# A minibinder against a DUF86 domain-containing protein

The target is a DUF86 domain-containing protein. Its site combines one face of a helix near the C-terminus with a neighbouring helix end and loop. The binder is a helical miniprotein of 63 residues. All structures and binding effects described here are computed, and none comes from an experiment.

Target sequence: MNPFEKDKIVNLFKEFGEAVSKLKSLSMCEKKMFLSSFEKIDSAKYNFIVAIEAAIDICNHIISKERLGAPKDYAEVFKVMHKAGVFPSQFLESLVQMAKFRNLLVHLYWKVNDEMVYDILQKNLVDFDKFENYMKIYLRVYLHERSAHQSLYHSTRNRI

Starting binder sequence: METFDEMIATMDPEEAAVAKFMALYRRKKGFPKAEELDDKFFKALDDGDEEEVEKIYQELEKL

The two are predicted to dock like this:
């Protein structure tokens, strides 16, 4: 199962994708129907937290493996990934707002405006797709580099 | 084991351009100019400006 925690990062992307899929389903609901359903509102809030935390866990996995630093909060996690070249500064701004939204949901859950939740469902789910695409491309590049390095190392050692 | 070219061949053209840029950026990220080129690269990609994408890639390569 090594050289890496293949099942761990795969499971993180699965958890992320499942939460995003549920948010997309909720986004198809008309505004009046959404705002009249406590169950839909709570499901959206919960799945936003899950999706954003899974995104952070994916980033932290890579930050740990590449020893890119020790970020102290979610916004700093995304800044580290931007510095690594995963996404542009314009998209970093979107991810920082996503971290702020997660903080509102966690610390002020019952005070978060339901219309705000609905607006984010309509406007910002594309950001999750962009995040996943950038991270998957980056991860393929990173893992390919490590495989090439390890292959060269083994070839050198076998020359006895 | 999959070569870099084999990996790139499995991607659509936009994804392949991003992957090639990311691979080069990882070798150049210690240069202050590289971060500026990163933002310009993604802007040019979003604009569909293939000449600018290639120019930026070559500029990064020279660092």
């Amino acid at each position: 199962m090594n050289p890496f925690e293949k099942d761990k990062i795969v499971n993180l992307f699965k958890e992320f994708g499942e939460a995003v899929s549920k948010l997309k389903s909720l986004s198809m609901c008309e505004k009046k129907m959404f705002l009249s359903s406590f169950e839909k509102i709570d499901s959206a809030k919960y799945n936003f937290i899950v999706a954003i935390e899974a995104a952070i866990d994916i980033c932290n996995h890579i930050i740990s493996k590449e020893r890119l630093g020790a970020p102290k909060d979610y916004a700093e996690v995304f800044k580290v990934m931007h510095k690594a070249g995963v996404f542009p500064s314009q998209f970093l701004e979107s991810l920082v707002q996503m971290a702020k939204f997660r903080n509102l949901l966690v610390h002020l859950y019952w005070k978060v405006n339901d219309e705000m939740v609905y607006d984010i469902l309509q406007k910002n789910l594309v950001d999750f797709d962009k995040f996943e695409n950038y991270m998957k491309i980056y991860l393929r590049v990173y893992l390919h580099e490590r495989s090439a390095h390890q292959s060269l190392y083994h070839s050198t050692r076998n020359r006895i | 084991m999959e070569t870099f070219d084999e990996m790139i061949a499995t991607m659509d053209p936009e994804e392949a351009a991003v992957a090639k840029f990311m691979a080069l950026y990882r070798r150049k990220k210690g240069f202050p100019k590289a971060e500026e080129l990163d933002d310009k690269f993604f802007k040019a990609l979003d604009d569909g400006d293939e000449e600018e994408v290639e120019k930026i890639y070559q500029e990064l390569e020279k660092l």

The binder's N-terminus and helix 1 lie along target R140 to S151, helix 2 crosses target I137 and Y138, and helix 3 meets the loop around target P88. Each variant edits the current lead, initially the starting design, and is compared with it.

## The S89 edge and the C-terminal helix

What does D39Y do to predicted affinity for the target? It lowers it. Binder D39, in helix 3, hydrogen-bonds to both the backbone and side chain of target S89, whereas tyrosine rests against target Q90. Binder D38 takes over the S89 bonds, but binder Y25 loses its hold on target K83 and A84, so the rearrangement seems a poor trade. The starting design stays.

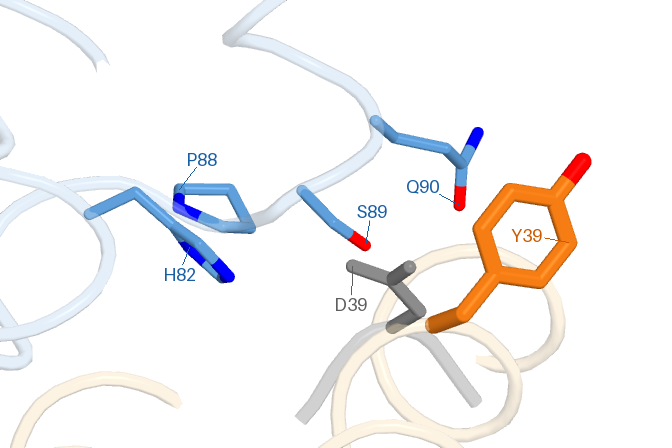
Binder edit D39Y near target P88, S89 and Q90, with the old side chain gray, the new one orange and target residues blue. Dashes in these pictures mark polar contacts in a single prediction; the text counts only contacts that most of the models share.

Which direction does predicted affinity move with M11W and A19V together? Steeply downward. Binder M11, in a loop, lies against target R140, while A19 in helix 2 only grazes target I137 and V141. Both replacements add bulk and may crowd the interface. The variant cannot be placed reliably on the target, however, and neither edit can be singled out.

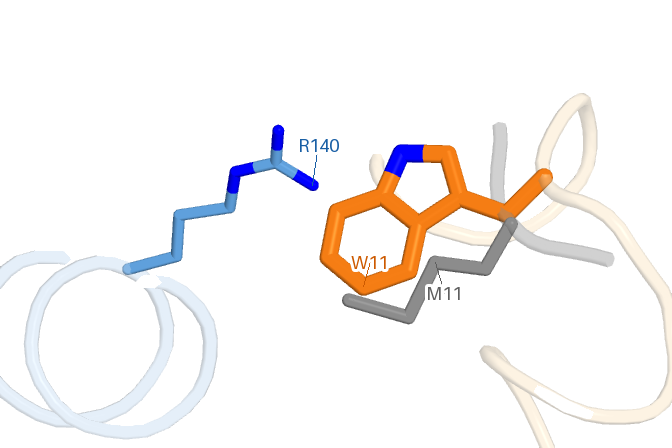
Binder edit M11W beside target R140.

Does R26V make this a better or a worse binder? A much worse one, by prediction, with no dependable bound arrangement. Binder R26, in helix 2, forms salt bridges with target E66 and E145, hydrogen-bonds to Y138 and lies against Y138, Y142 and E145. Valine has neither the reach nor the positive charge to serve this acidic, aromatic patch, which probably explains the loss.

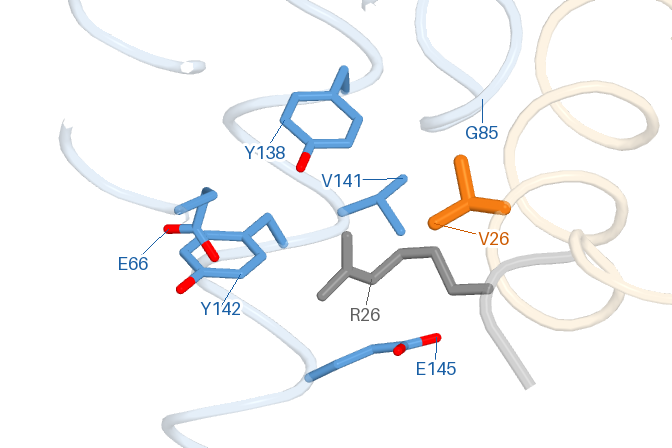
Binder edit R26V among target E66, Y138, Y142 and E145.

What does E2D do to modelled affinity? It reduces it. Binder E2, in the N-terminal loop, makes a backbone hydrogen bond to target H144, which aspartate hardly reaches. Binder M1 also leaves target A148, and binder E35 loses its salt bridge to target K83. Since the charge is unchanged, a shift in how the loop sits is a plausible cause.

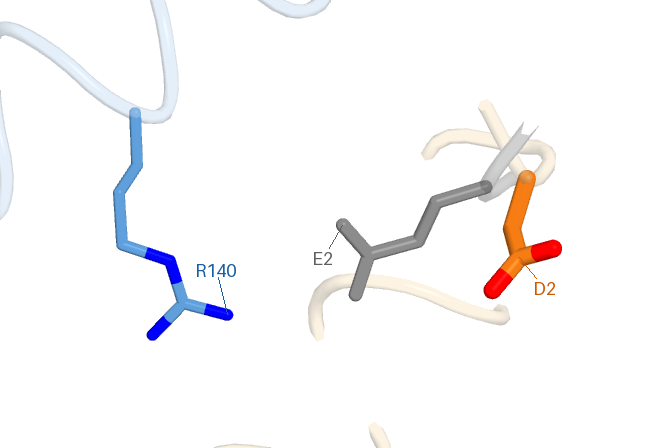
Binder edit E2D near target R140.

Which way does expected affinity go with M7E and D38V? Far down, and the variant finds no reliable placement. Binder M7, in helix 1, nestles against target R140, V141 and H144, while D38 in helix 3 only skims target H82 and the following loop. Putting a charge beside V141 could be costly, but the paired edits leave the cause open.

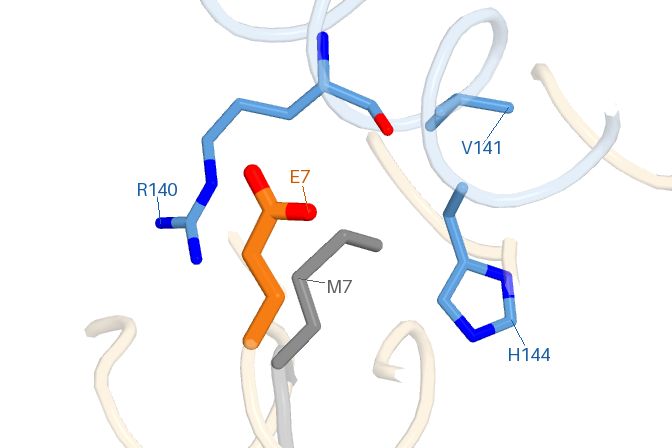
Binder edit M7E by target R140, V141 and H144, with the variant laid onto the earlier design's pose.

Is the binder better or worse with E2I and D39E? Worse, as modelled. Binder I2 keeps the backbone bond to target H144, but E39 loses the bonds to target S89 and only brushes S89 and Q90. Contacts from binder R26 and E35 also thin out. Aspartate's shorter reach may suit S89, though this variant does not separate the edits. The starting design remains the current lead.

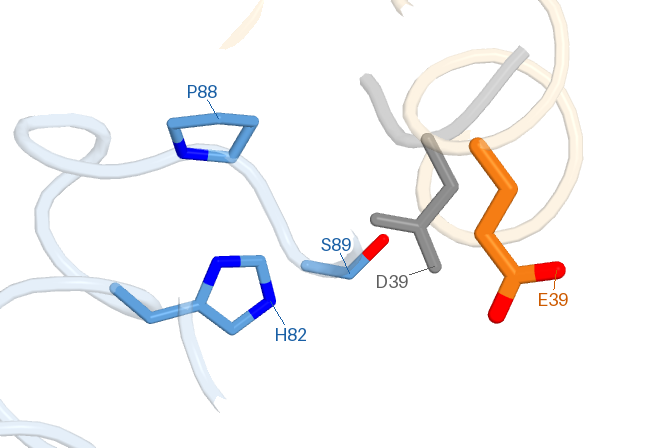
Binder edit D39E near target H82, P88 and S89.

## Helix 2 and the hydrophobic centre

What does M22I do to predicted affinity? It raises it. Binder M22, in helix 2, touches target V86, I137 and Y138. Isoleucine keeps I137 and Y138 and trades V86 for V141. A compact, branched side chain seems to fit this hydrophobic surface better than flexible methionine, even though binder E35 loses its salt bridge to target K83. This variant becomes the current lead.

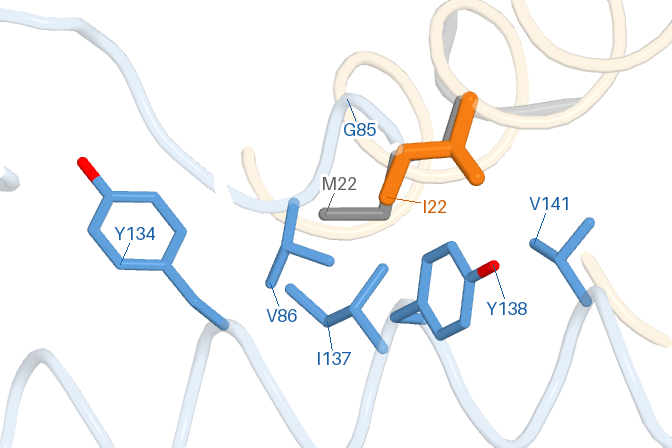
Binder edit M22I among target V86, I137, Y138 and V141.

Where does computed affinity move with V18R and I22V? Sharply upward. Binder V18, a turn earlier in helix 2, only leans on target I137. Arginine keeps that contact and adds a hydrogen bond to the backbone of target G85. Binder V22 gives up I137 but retains target Y138 and V141. The smaller residue may leave room for arginine, although the credit belongs to the pair. Both edits enter the current lead.

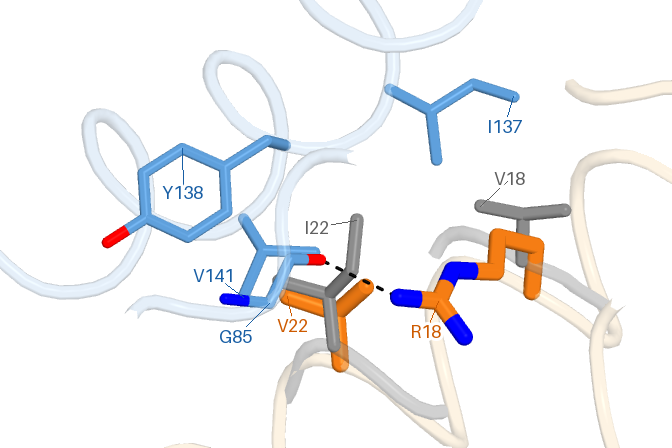
Binder edits V18R and I22V beside target G85, I137, Y138 and V141.

## Around the P88 loop and the target's tyrosines

Do M1H and F42D make a better or a worse binder? The prediction is a worse one. At the binder's N-terminus, histidine touches target A148 where methionine touches S147. In helix 3, binder F42 sits against target F87, P88 and Y134, while aspartate keeps P88, hydrogen-bonds to Y134 and loses F87. A salt bridge from binder E2 to target R140 appears, but the pair still falls short and is dropped.

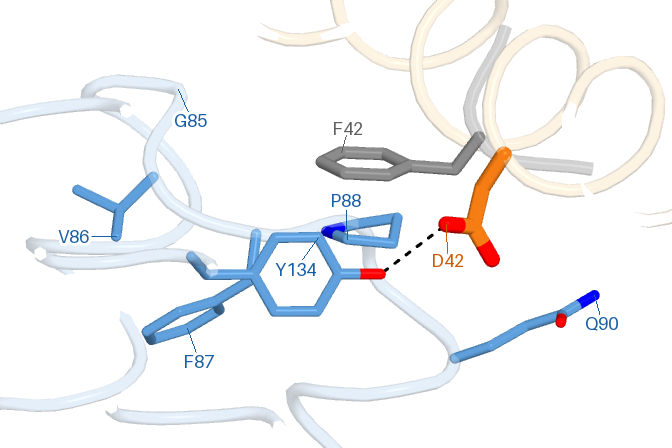
Binder edit F42D near target F87, P88 and Y134.

What do D38K and K43Q do to expected affinity? They lower it. In helix 3, binder D38 hardly meets target G85, whereas lysine lies against H82 and G85 and bonds to the H82 backbone. Binder position 43 has no lasting target contact either way. Meanwhile binder R18 swaps its G85 bond for one to target N133. Lysine may be displacing the arginine, though neither edit is isolated.

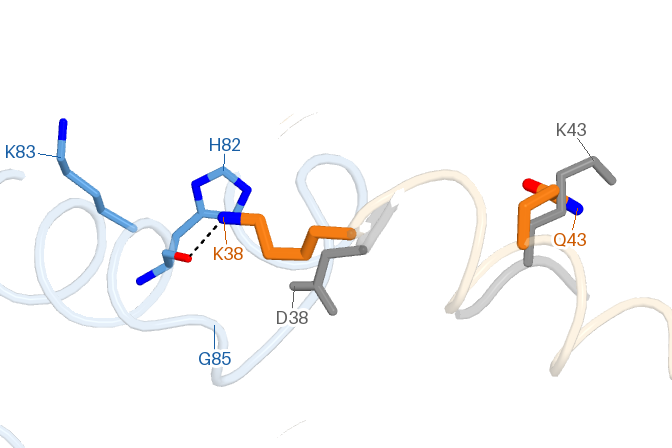
Binder edits D38K and K43Q, with target H82, K83 and G85.

Which direction does predicted affinity take with F42D alone? A long way down. Again the binder gains a hydrogen bond to target Y134 and loses F87, and binder R26 slips off target Y142. Extra contacts from binder R18 and D38 do not make up for it. The likely lesson is that a small, charged group is a poor substitute for a ring on this nonpolar patch.

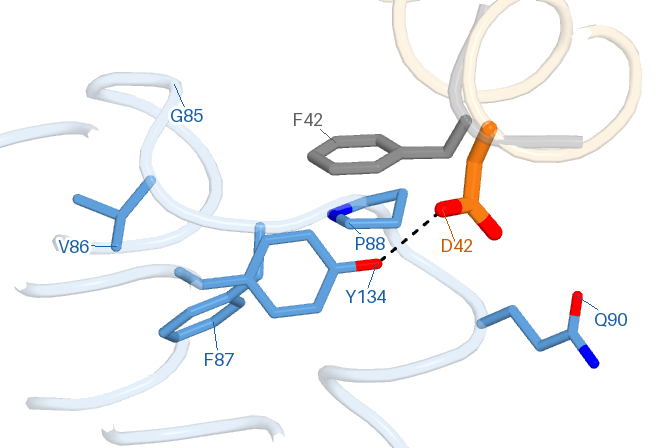
Binder edit F42D beside target F87, P88 and Y134.

Does R26Y leave a better or a worse binder? A far worse one in the model, with no trustworthy bound position. Tyrosine could in principle stack with target Y138 and Y142, but it cannot replace arginine's salt bridges to target E66 and E145. With both small valine and large tyrosine faring badly, positive charge on a long side chain looks important here.

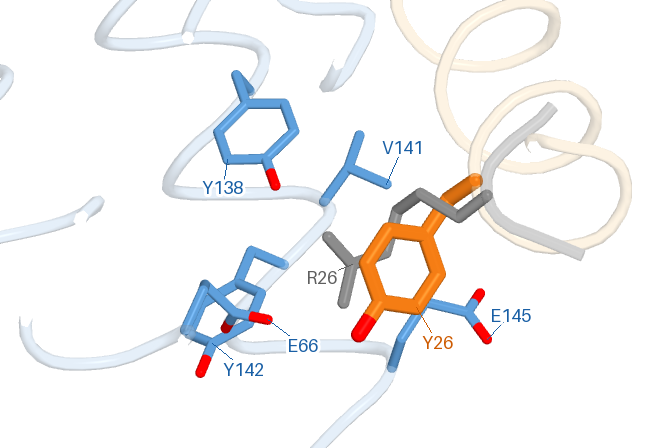
Binder edit R26Y among target E66, Y138, Y142 and E145.

What does F42M do to computed affinity? It lowers it. Binder M42 maintains contact with target P88 and Y134 but misses F87, and binder R26 again loses target Y142. The drop is smaller than with aspartate alone, suggesting that nonpolar character helps and that phenylalanine's broad ring fits best of those tried. The current lead keeps F42.

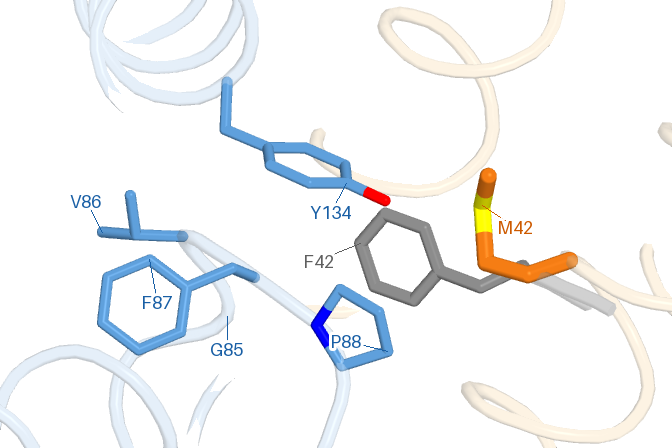
Binder edit F42M beside target F87, P88 and Y134.

## The N-terminus, the outer surface and the K83 edge

Which way does modelled affinity move with M1H alone? Nowhere much; it stays about level. Binder M1 touches target S147, while histidine rests against S151 and hydrogen-bonds to it. This end of the chain appears able to exchange one peripheral contact for another, which also points to F42D as the liability in their earlier pairing. The edit is not carried forward.

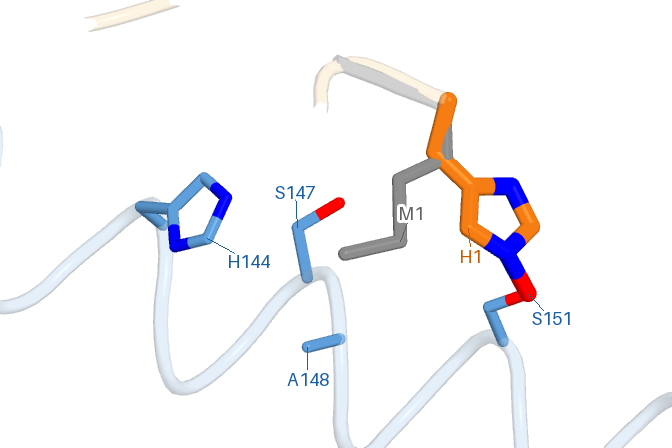
Binder edit M1H near target H144, S147, A148 and S151.

Is the binder better or worse with D46E and E61D? Neither; it is predicted to stay comparable. Binder positions 46, in helix 3, and 61, in helix 4, have no sustained contact with the target before or after. Both edits preserve negative charge, so little change is unsurprising. The current lead stands.

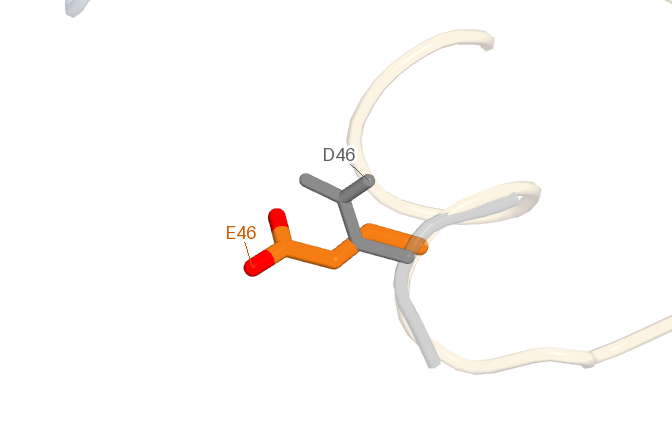
Binder edit D46E, with no target residue close enough to be drawn.

What does Y25F do to predicted affinity? It lowers it greatly. Binder Y25, in helix 2, lies against target A84 and G85 and hydrogen-bonds to the K83 backbone. Phenylalanine keeps the ring contacts but lacks the hydroxyl for that bond. Binder R18 also loses its bond to target G85, and R26 loses target Y142. Despite new contacts elsewhere, the hydroxyl seems needed to hold helix 2 in place.

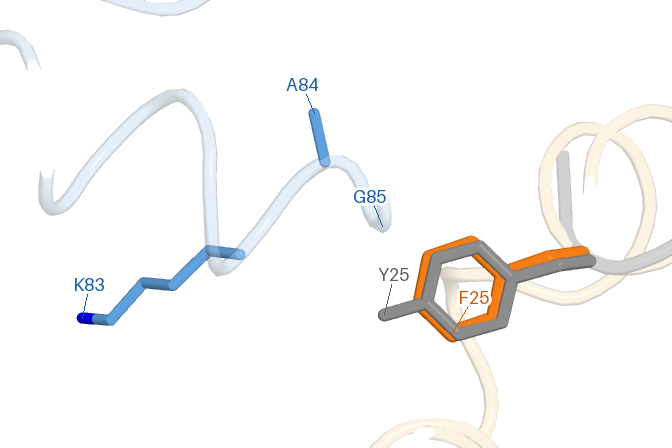
Binder edit Y25F beside target K83, A84 and G85.

In which direction does expected affinity move with E2I alone? It essentially stays put. Binder I2 preserves the backbone bond to target H144, and binder M11 gains contact with target R140. A backbone bond need not depend on side-chain charge. Although the lead has changed since E2I was paired with D39E, this suggests D39E caused that earlier loss. E2I is not adopted.

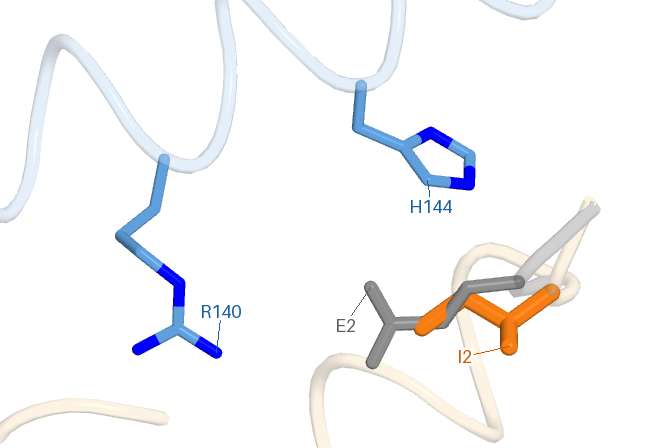
Binder edit E2I near target R140 and H144.

## What this target wants

The best design overall carries V18R and M22V, the latter reached through isoleucine. It is predicted to bind far better than the starting design, with a confidently modelled interface.

Final binder sequence: METFDEMIATMDPEEAARAKFVALYRRKKGFPKAEELDDKFFKALDDGDEEEVEKIYQELEKL

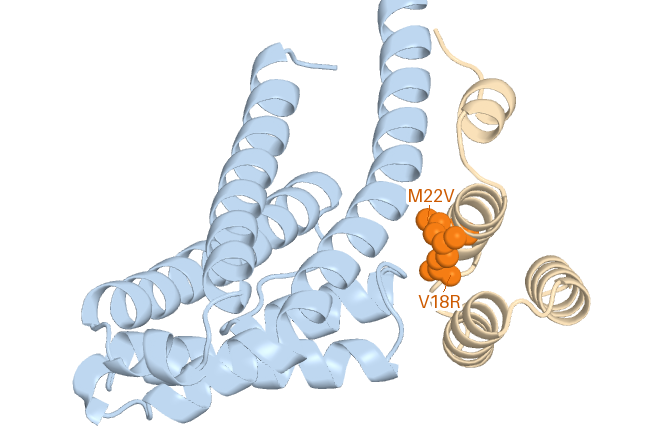
The whole final complex, with the target pale blue, the binder pale orange and the side chains that differ from the start as orange spheres.

The predictions favor an interface built around binder helix 2. They favor arginine at 26 for target E66, E145 and the nearby tyrosines, and tyrosine at 25 for the K83 backbone. At 22 they favor a compact, branched hydrophobic residue against target Y138 and V141, best as valine paired with an arginine at 18 that reaches the G85 backbone.

In binder helix 3, they favor phenylalanine at 42 against target F87, P88 and Y134, and aspartate at 39 for S89. Near the N-terminus, they favor preserving the backbone bond from binder position 2 to target H144, which glutamate and isoleucine both allow. Keeping binder M7, M11, A19 and D38 is prudent, though the evidence comes only from paired edits. Histidine at 1 and acidic swaps at 46 and 61 appear tolerated.

The predictions weigh against removing the charge at binder position 26, the hydroxyl at 25 or the ring at 42, and against aspartate at 2 or a larger side chain at 39. On this target, a new hydrogen bond is not expected to help if it comes at the cost of these established contacts.